# Side-chain swaps in a minibinder against a Motiliproteus thioesterase-like protein

The target was a thioesterase-like protein from Motiliproteus: MDARVPFSAYRCQVLPEWIDYNGHMNVAYYVLAFDQATDAFLENIHLGQSYVKKHNHSAFVVDMNVTYKREVQVDAPLHFTTQLLEYSDKKLRIFHQMFHETEGFLVATNELLLVHVDLNSRKSCEFPSQVLARLDEIADHHQSLELSEQVGRILGLTPIDPLITDTDSRYSA

Starting binder: SKFYFDMERDGDYLNLIMRFEESSPSDRQYDVYMWVAGIIVLTGDEQLYERLVKKYGEEYVDELIEEFEKEYEKQQAQQ

Folding the sequences together gives this model.
């Protein structure tokens, strides 16, 4: 992995079945495409589907946000980047960007907090040492990356005071 | 509640938020499709509904929607 480039291996095209009656990619398919980008990142850190089948452990989403910036049409080439924001022995926080590959504009963003789970017990568990070593390597490569202004929209970056009910306080860092 | 769901406007952008109970983790694919069910319910997107029914079957999609509606109404009643 390049030291200063976020993980960027996942690409796809907008499929005809993703299009709404307006001829644009339906907002739900942004979510599904981001889920594929998450799978690609998890494969790269040894938490992909073969790991799930072999160990019966998986990463599940605890918190997530999608911000929609631009519409795209059928056959639009999409390129995803994934930045590791933080991790612990059981959790990781990642940030995806979806770009229109040939026109270069940012289409949408997705921030996720994931927890490693033993599927038999249904409880959180520690990442294996191979995964932690890979996360250490990625964190070293990503430490100089600029943070998007969209980062920090999910819960868990700053505790929300339950007595403060306006929308801005729920998502402030 | 099993989860929290919100769709809100932030300037010119739409934000989708979903949070699941950390102490009762669920299958990620189920969580993602619950998110999609929320989009169907809150926007009334009949075309998206019909596509999911064609791909996954009416029973499965209706169960997701019913569970979303149940949990979302609990969320709204607690505000």
């Amino acid at each position: 992995m390049d030291a200063r480039v976020p993980f960027s291996a996942y690409r796809c095209q907008v499929l005809p079945e993703w299009i709404d009656y307006n001829g644009h990619m339906n907002v739900a398919y942004y979510v599904l495409a981001f889920d594929q980008a998450t799978d690609a990142f998890l494969e790269n850190i040894h938490l992909g589907q073969s790991y799930v089948k072999k160990h019966n452990h998986s990463a599940f989403v605890v918190d997530m946000n999608v911000t929609y910036k631009r519409e795209v049409q059928v056959d639009a080439p999409l390129h995803f980047t994934t930045q590791l924001l933080e991790y612990s022995d059981k959790k990781l926080r990642i940030f995806h960007q979806m770009f229109h590959e040939t026109e270069g504009f940012l289409v949408a963003t997705n921030e996720l907090l994931l927890v490693h789970v033993d599927l038999n017990s249904r409880k959180s568990c520690e990442f294996p040492s191979q995964v932690l070593a890979r996360l250490d390597e990625i964190a070293d490569h990503h430490q100089s990356l600029e943070l998007s202004e969209q980062v920090g929209r999910i819960l868990g970056l700053t505790p929300i005071d339950p007595l403060i009910t306006d929308t801005d306080s729920r998502y402030s860092a | 509640s099993k989860f929290y769901f919100d769709m809100e406007r932030d300037g010119d952008y739409l934000n989708l938020i979903m949070r699941f109970e950390e102490s009762s983790p669920s299958d990620r694919q189920y969580d993602v499709y619950m998110w999609v069910a929320g989009i169907i319910v809150l926007t009334g997107d009949e075309q998206l509904y019909e596509r999911l029914v064609k791909k996954y079957g009416e029973e499965y999609v209706d169960e997701l929607i019913e569970e979303f509606e149940k949990e979302y109404e609990k969320q709204q009643a607690q505000q």

All structures and effects on binding here are a prediction model's presumably reasonable guesses, not measurements.

## D45T

D45T appeared highly detrimental to predicted binding compared with the starting binder, the initial reference. From a binder loop, D45 had hydrogen-bonded to target N26; with threonine there, the binder could not be placed reliably. The branched, uncharged side chain was probably a poor partner for that amide.

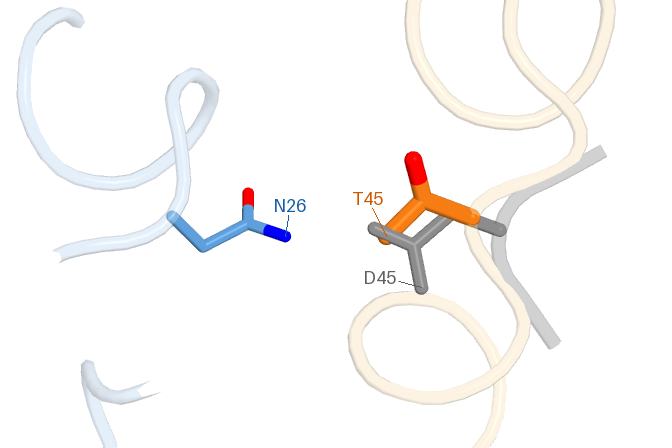
D45T overlaid on the reference pose near target N26, with the old side chain gray, the new one orange and target residues blue. In every panel, a dashed line is a polar contact in that particular model; the discussion ignores those that don't recur across predictions.

## M18E

With M18E, binding was expected to fall far below the reference. M18, on the binder's second strand, had paired backbone to backbone with target M64, and the variant found no convincing fit. Glutamate has the same backbone, so I suspect the cost lay in putting a charge where a nonpolar side chain had been.

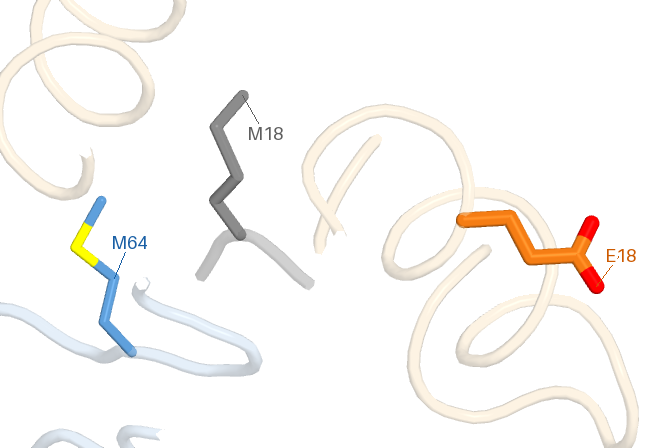
M18E overlaid on the reference pose beside target M64.

## D10K

Modelled binding under D10K was severely impaired. D10, on the binder's first strand, had formed a salt bridge with target R153, and the swap left the binder's position uncertain. Lysine presumably turned that attraction into repulsion.

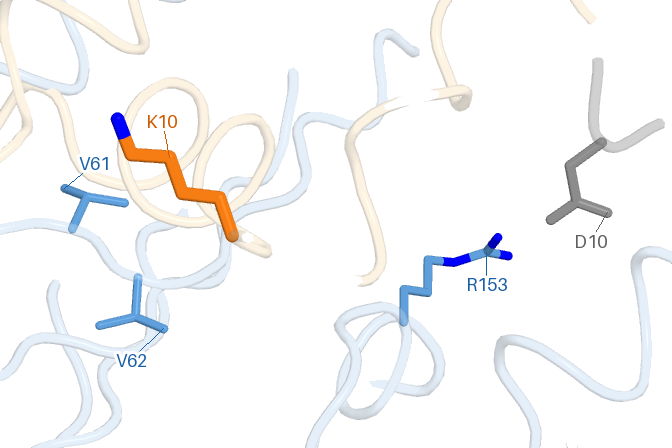
D10K overlaid on the reference pose, with target V61, V62 and R153.

## L48Y

The predicted interaction suffered badly with L48Y. L48, in the binder's second helix, had rested against target A28 and Y29, but tyrosine gave no dependable complex. Its larger, stiffer ring may not have fitted the space.

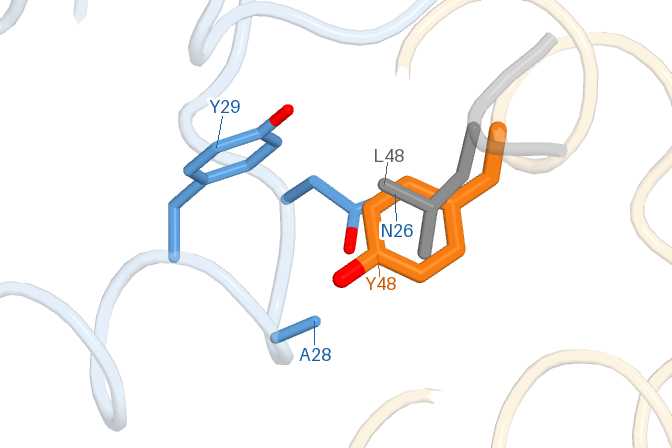
L48Y with target N26, A28 and Y29.

## I17R

I17R appeared beneficial to computed binding, and this variant became the reference. On the binder's second strand, isoleucine had only grazed target D63, M64 and N65, whereas arginine formed a salt bridge with D63. That charge pair apparently outweighed the loss of binder L16's backbone hydrogen bond to target N65 and of binder Y33's packing against target L32.

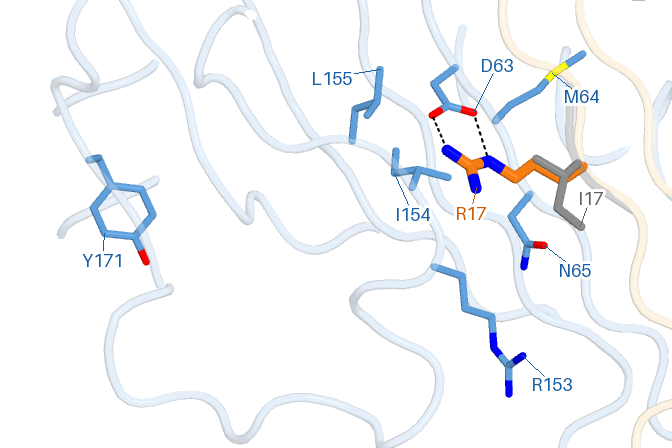
I17R with target residues including D63, M64, N65 and L155.

## D45N

Once D45N was introduced, binding was expected to drop steeply relative to the new reference. The binder loop lost its hydrogen bond to target N26, and asparagine made no lasting contact in its place. Since the two side chains are nearly the same shape, the carboxylate itself seemed to matter.

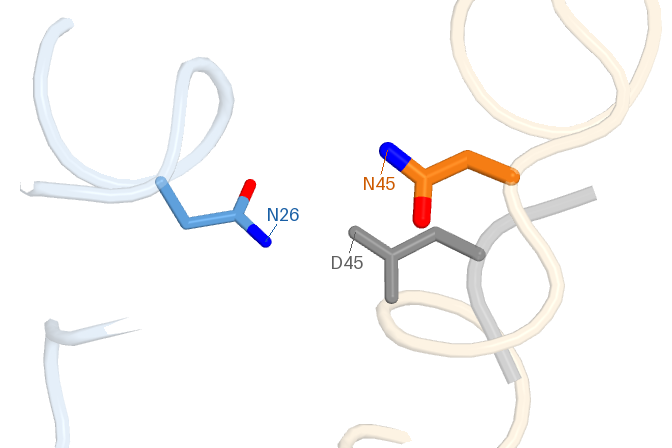
D45N beside target N26.

## R28F

Predicted binding under R28F was greatly impaired. From the binder's first helix, R28 had formed salt bridges with target D35 and D39 and leaned on T38 and V61. In the variant the binder shifted, with phenylalanine lying against target F60, V62, V115 and V117 and its backbone hydrogen-bonding to R122. The new hydrophobic contacts apparently could not make up for leaving the acidic patch.

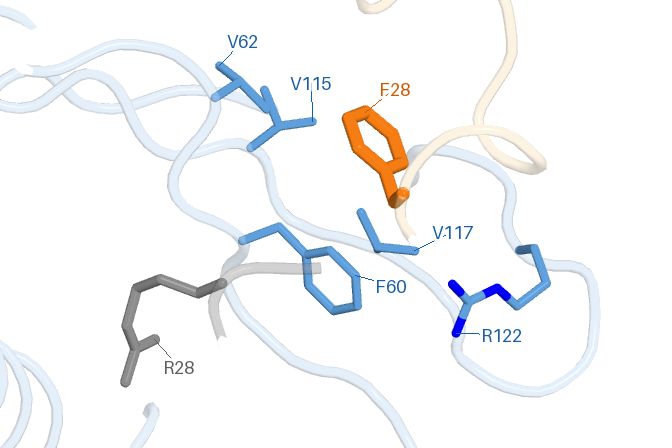
R28F with target F60, V62, V115, V117 and R122, the old binder overlaid on the new pose.

## Q47Y

The modelled interaction suffered with Q47Y. Glutamine, in the binder's second helix, had both touched target Y21 and hydrogen-bonded to its backbone. Tyrosine lay against target D20 and Y21 without that bond, suggesting that this loop rewarded a well-placed polar group more than added surface.

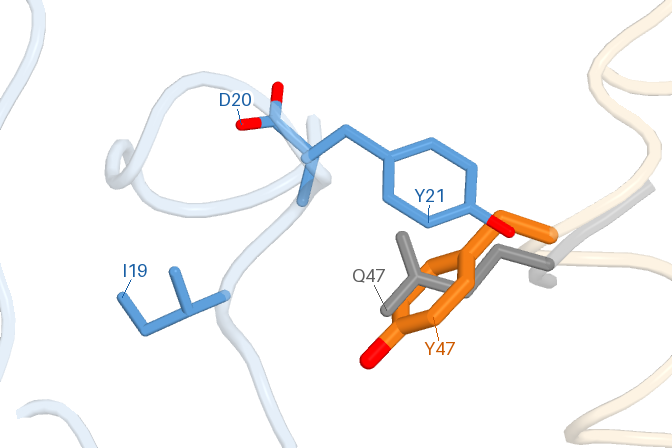
Q47Y with target I19, D20 and Y21.

## R17K/D27E

R17K/D27E appeared detrimental to predicted binding. On the binder's second strand, lysine lost the salt bridge to target D63 and merely brushed M64, N65 and R153. In a binder loop, E27 kept the aspartate's contact with target F60 and added a salt bridge to R122. Losing the D63 pairing was a plausible cause, though neither swap was tried alone.

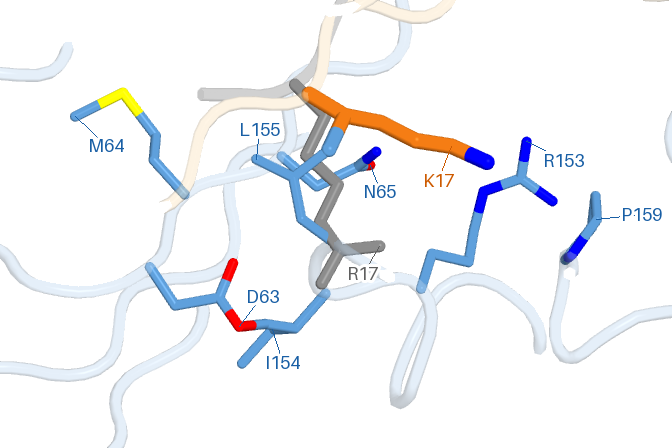
R17K with target residues including D63, M64, N65 and R153.

## Y13E/L16I

With Y13E/L16I, binding was expected to rise far above the reference, and both second-strand swaps were carried forward alongside I17R. Binder Y13 had rested on target K69; glutamate formed salt bridges with K69 and R153 and touched T67. Binder I16 kept leucine's backbone pairing with target V66 and its packing against Y68.

Nearby, binder L14 gained contact with target V27, while binder D10 gave up its bridge to R153. An acid between two basic residues seemed the likeliest explanation for the gain, but its share could not be separated from that of L16I.

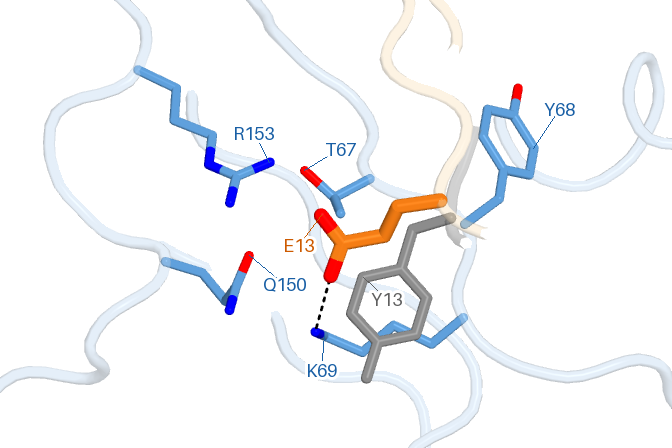
Y13E with target T67, Y68, K69, Q150 and R153.

## D45F

Computed binding under D45F was severely impaired. Phenylalanine in the binder loop only skimmed target N26, having no group to replace the aspartate's hydrogen bond. The binder also shifted, separating its E13 from target R153 and its L14 from target V27, which probably added to the cost.

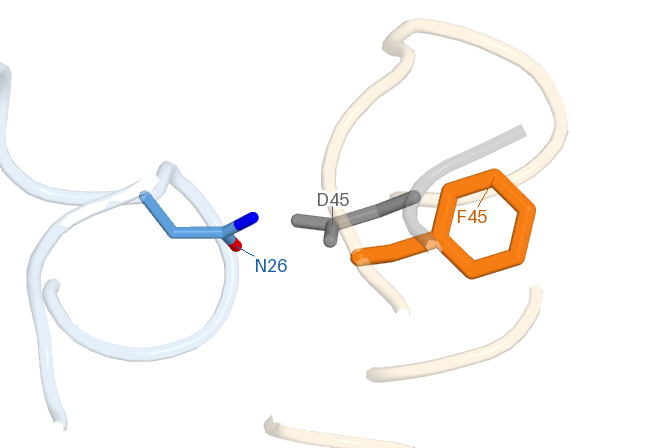
D45F near target N26, the old binder overlaid on the new pose.

## I16N/L52W

The predicted interaction suffered heavily with I16N/L52W. Binder I16 had paired with target V66 and lain against Y68, while L52, in the binder's second helix, had made no consistent target contact. The variant had no well-defined placement. A polar residue at 16 or a bulky one disturbing the fold at 52 could each have been responsible.

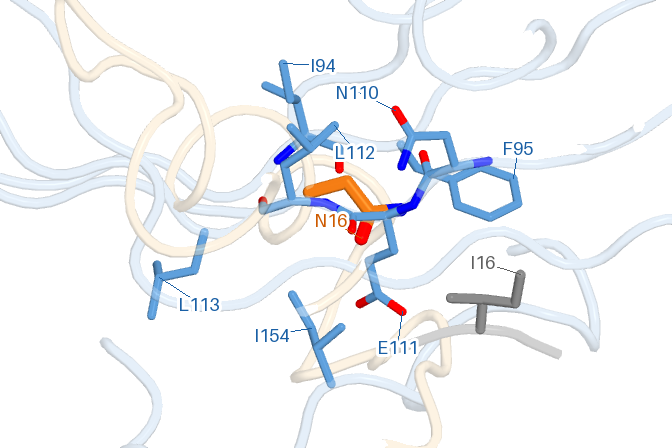
I16N overlaid on the reference pose, with target residues including I94, F95, L112 and L113.

## I16R

I16R appeared strongly detrimental to modelled binding. Where isoleucine had held the binder's strand against target V66 and Y68, arginine yielded no trustworthy arrangement. With leucine and isoleucine both accommodated, the site probably called for a medium-sized hydrophobic side chain.

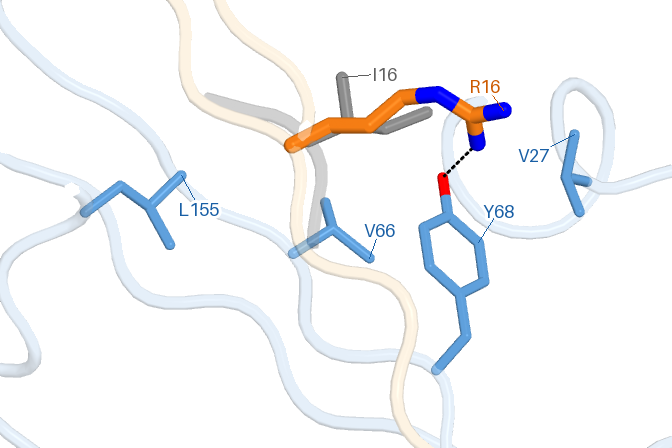
I16R with target V27, V66, Y68 and L155.

## E21D

With E21D, binding was expected to stay about level, and the reference was unchanged. Neither acid at this binder loop position engaged the target steadily, so shortening the side chain presumably had little to disturb.

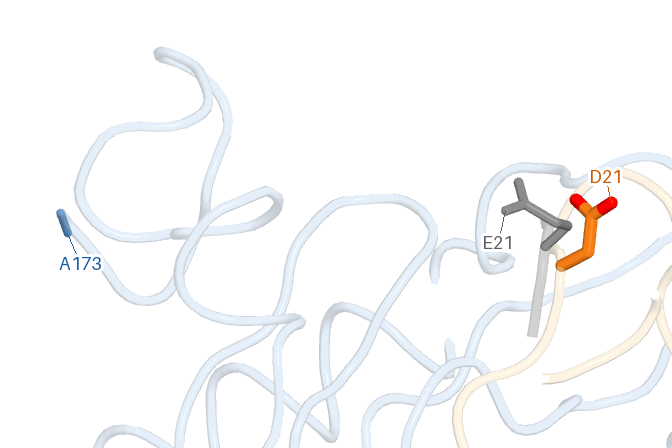
E21D with target A173.

## R51K

Predicted binding under R51K was essentially preserved, and the reference kept its arginine. In the binder's second helix, R51 had touched target E17 and hydrogen-bonded to the I19 backbone; lysine bonded to the backbones of both. Either long, basic donor seemed to suit these carbonyls.

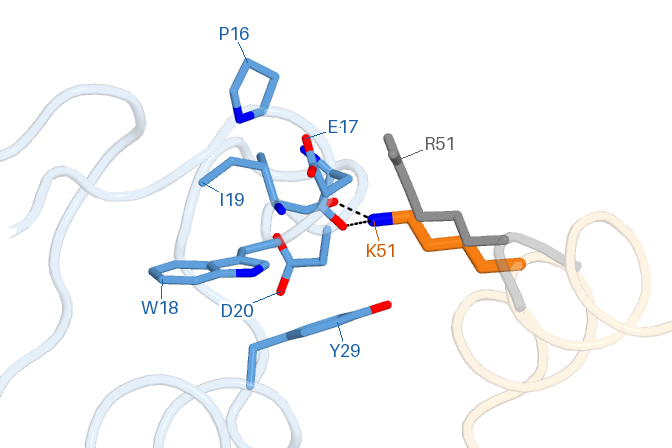
R51K with target residues including E17, W18, I19 and D20.

## L14F/D45L

The computed interaction suffered greatly with L14F/D45L. On the binder's second strand, F14 retained leucine's contacts with target V27 and Y68, including the backbone pairing. In the binder loop, L45 lost the hydrogen bond to target N26. The other swaps at 45 made D45L the likelier culprit, though L14F was never tested alone.

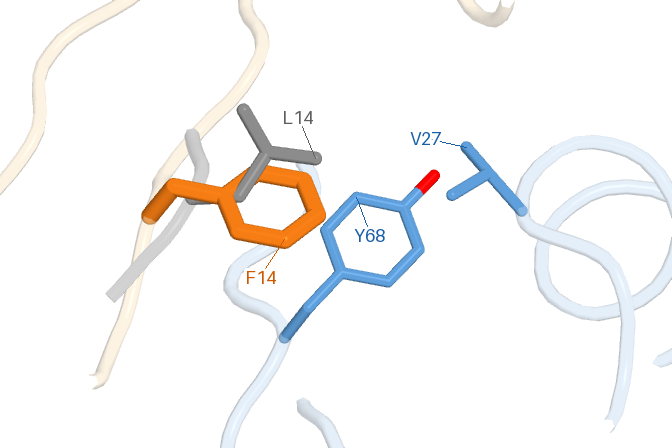
L14F with target V27 and Y68.

## R19P

R19P appeared very damaging to predicted binding. Binder R19 had lain against target D63, and the proline variant could not be docked with any certainty. Proline lacks a backbone NH and restricts the chain, so it probably distorted the second strand between binder M18 and F20, which had paired with target M64 and V62.

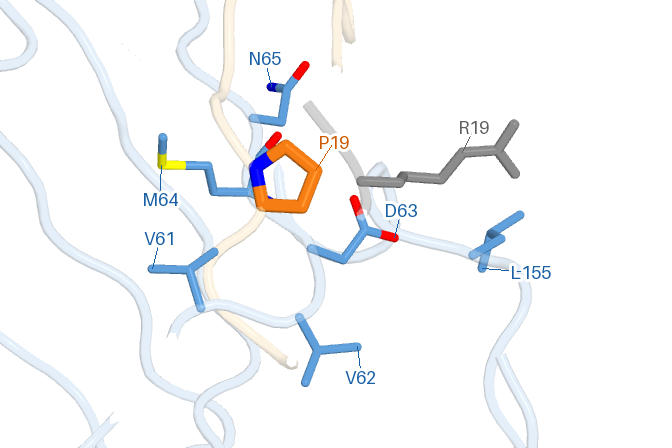
R19P overlaid on the reference pose, with target V61 through N65 and L155.

## D31A

With D31A, binding was expected to increase, and the swap joined the reference. In the binder's first helix, aspartate had made only glancing contact with target V61 and M64, whereas alanine settled against V61. Binder S26 gained a backbone hydrogen bond to that same valine, and binder P25 traded target V117 for V115. Removing a charge beside a hydrophobic surface plausibly let the helix and loop sit closer.

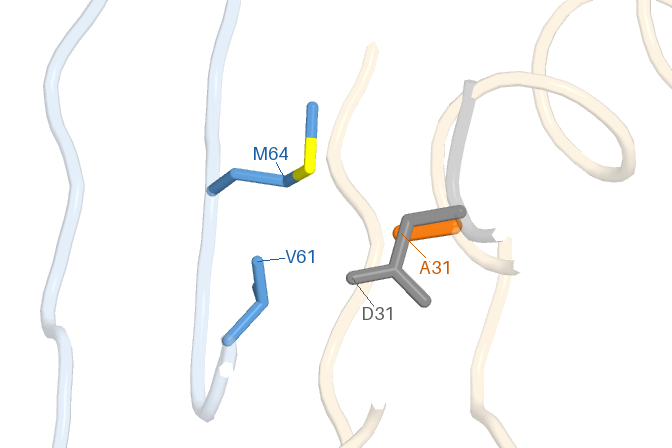
D31A with target V61 and M64.

## Y13E/L16I/I17R/D31A

The best design overall carried Y13E/L16I/I17R/D31A and was predicted to bind far better than the start, with a confidently modelled interface: SKFYFDMERDGDELNIRMRFEESSPSDRQYAVYMWVAGIIVLTGDEQLYERLVKKYGEEYVDELIEEFEKEYEKQQAQQ

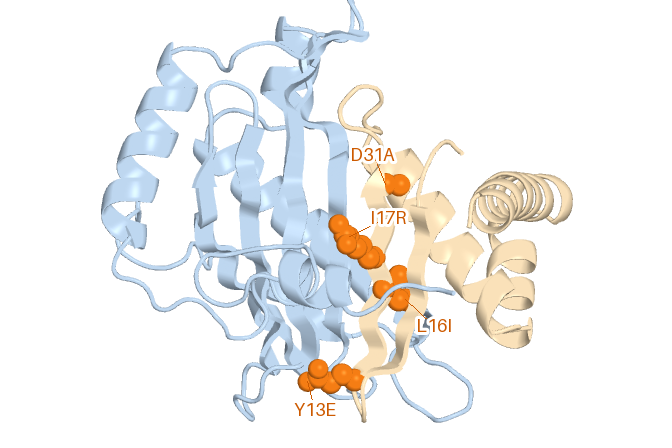
The final complex, with the target pale blue, the binder pale orange and the side chains of Y13E/L16I/I17R/D31A as orange spheres.

The predictions favored a binder whose second strand paired, through residues 14, 16, 18 and 20, with the backbone of target Y68, V66, M64 and V62. Those binder positions carried hydrophobic side chains, flanked by matching charges: glutamate at 13 for target K69 and R153, and arginine at 17 for target D63.

In the binder's first helix, they favored arginine at 28 for target D35 and D39, and a small nonpolar residue at 31 against target V61. Binder V32, W35, V36 and I39 supplied further packing but were never varied. Beyond that helix, the preferences were aspartate at 45 for target N26, glutamine at 47 for the target's Y21 backbone, leucine at 48, and arginine or lysine at 51.

The changes the predictions argued against in the binder were proline in the pairing strand, charge at 16 or 18, lysine at 10, aromatic rings at 28, 47 or 48, and every replacement tried for D45, even asparagine.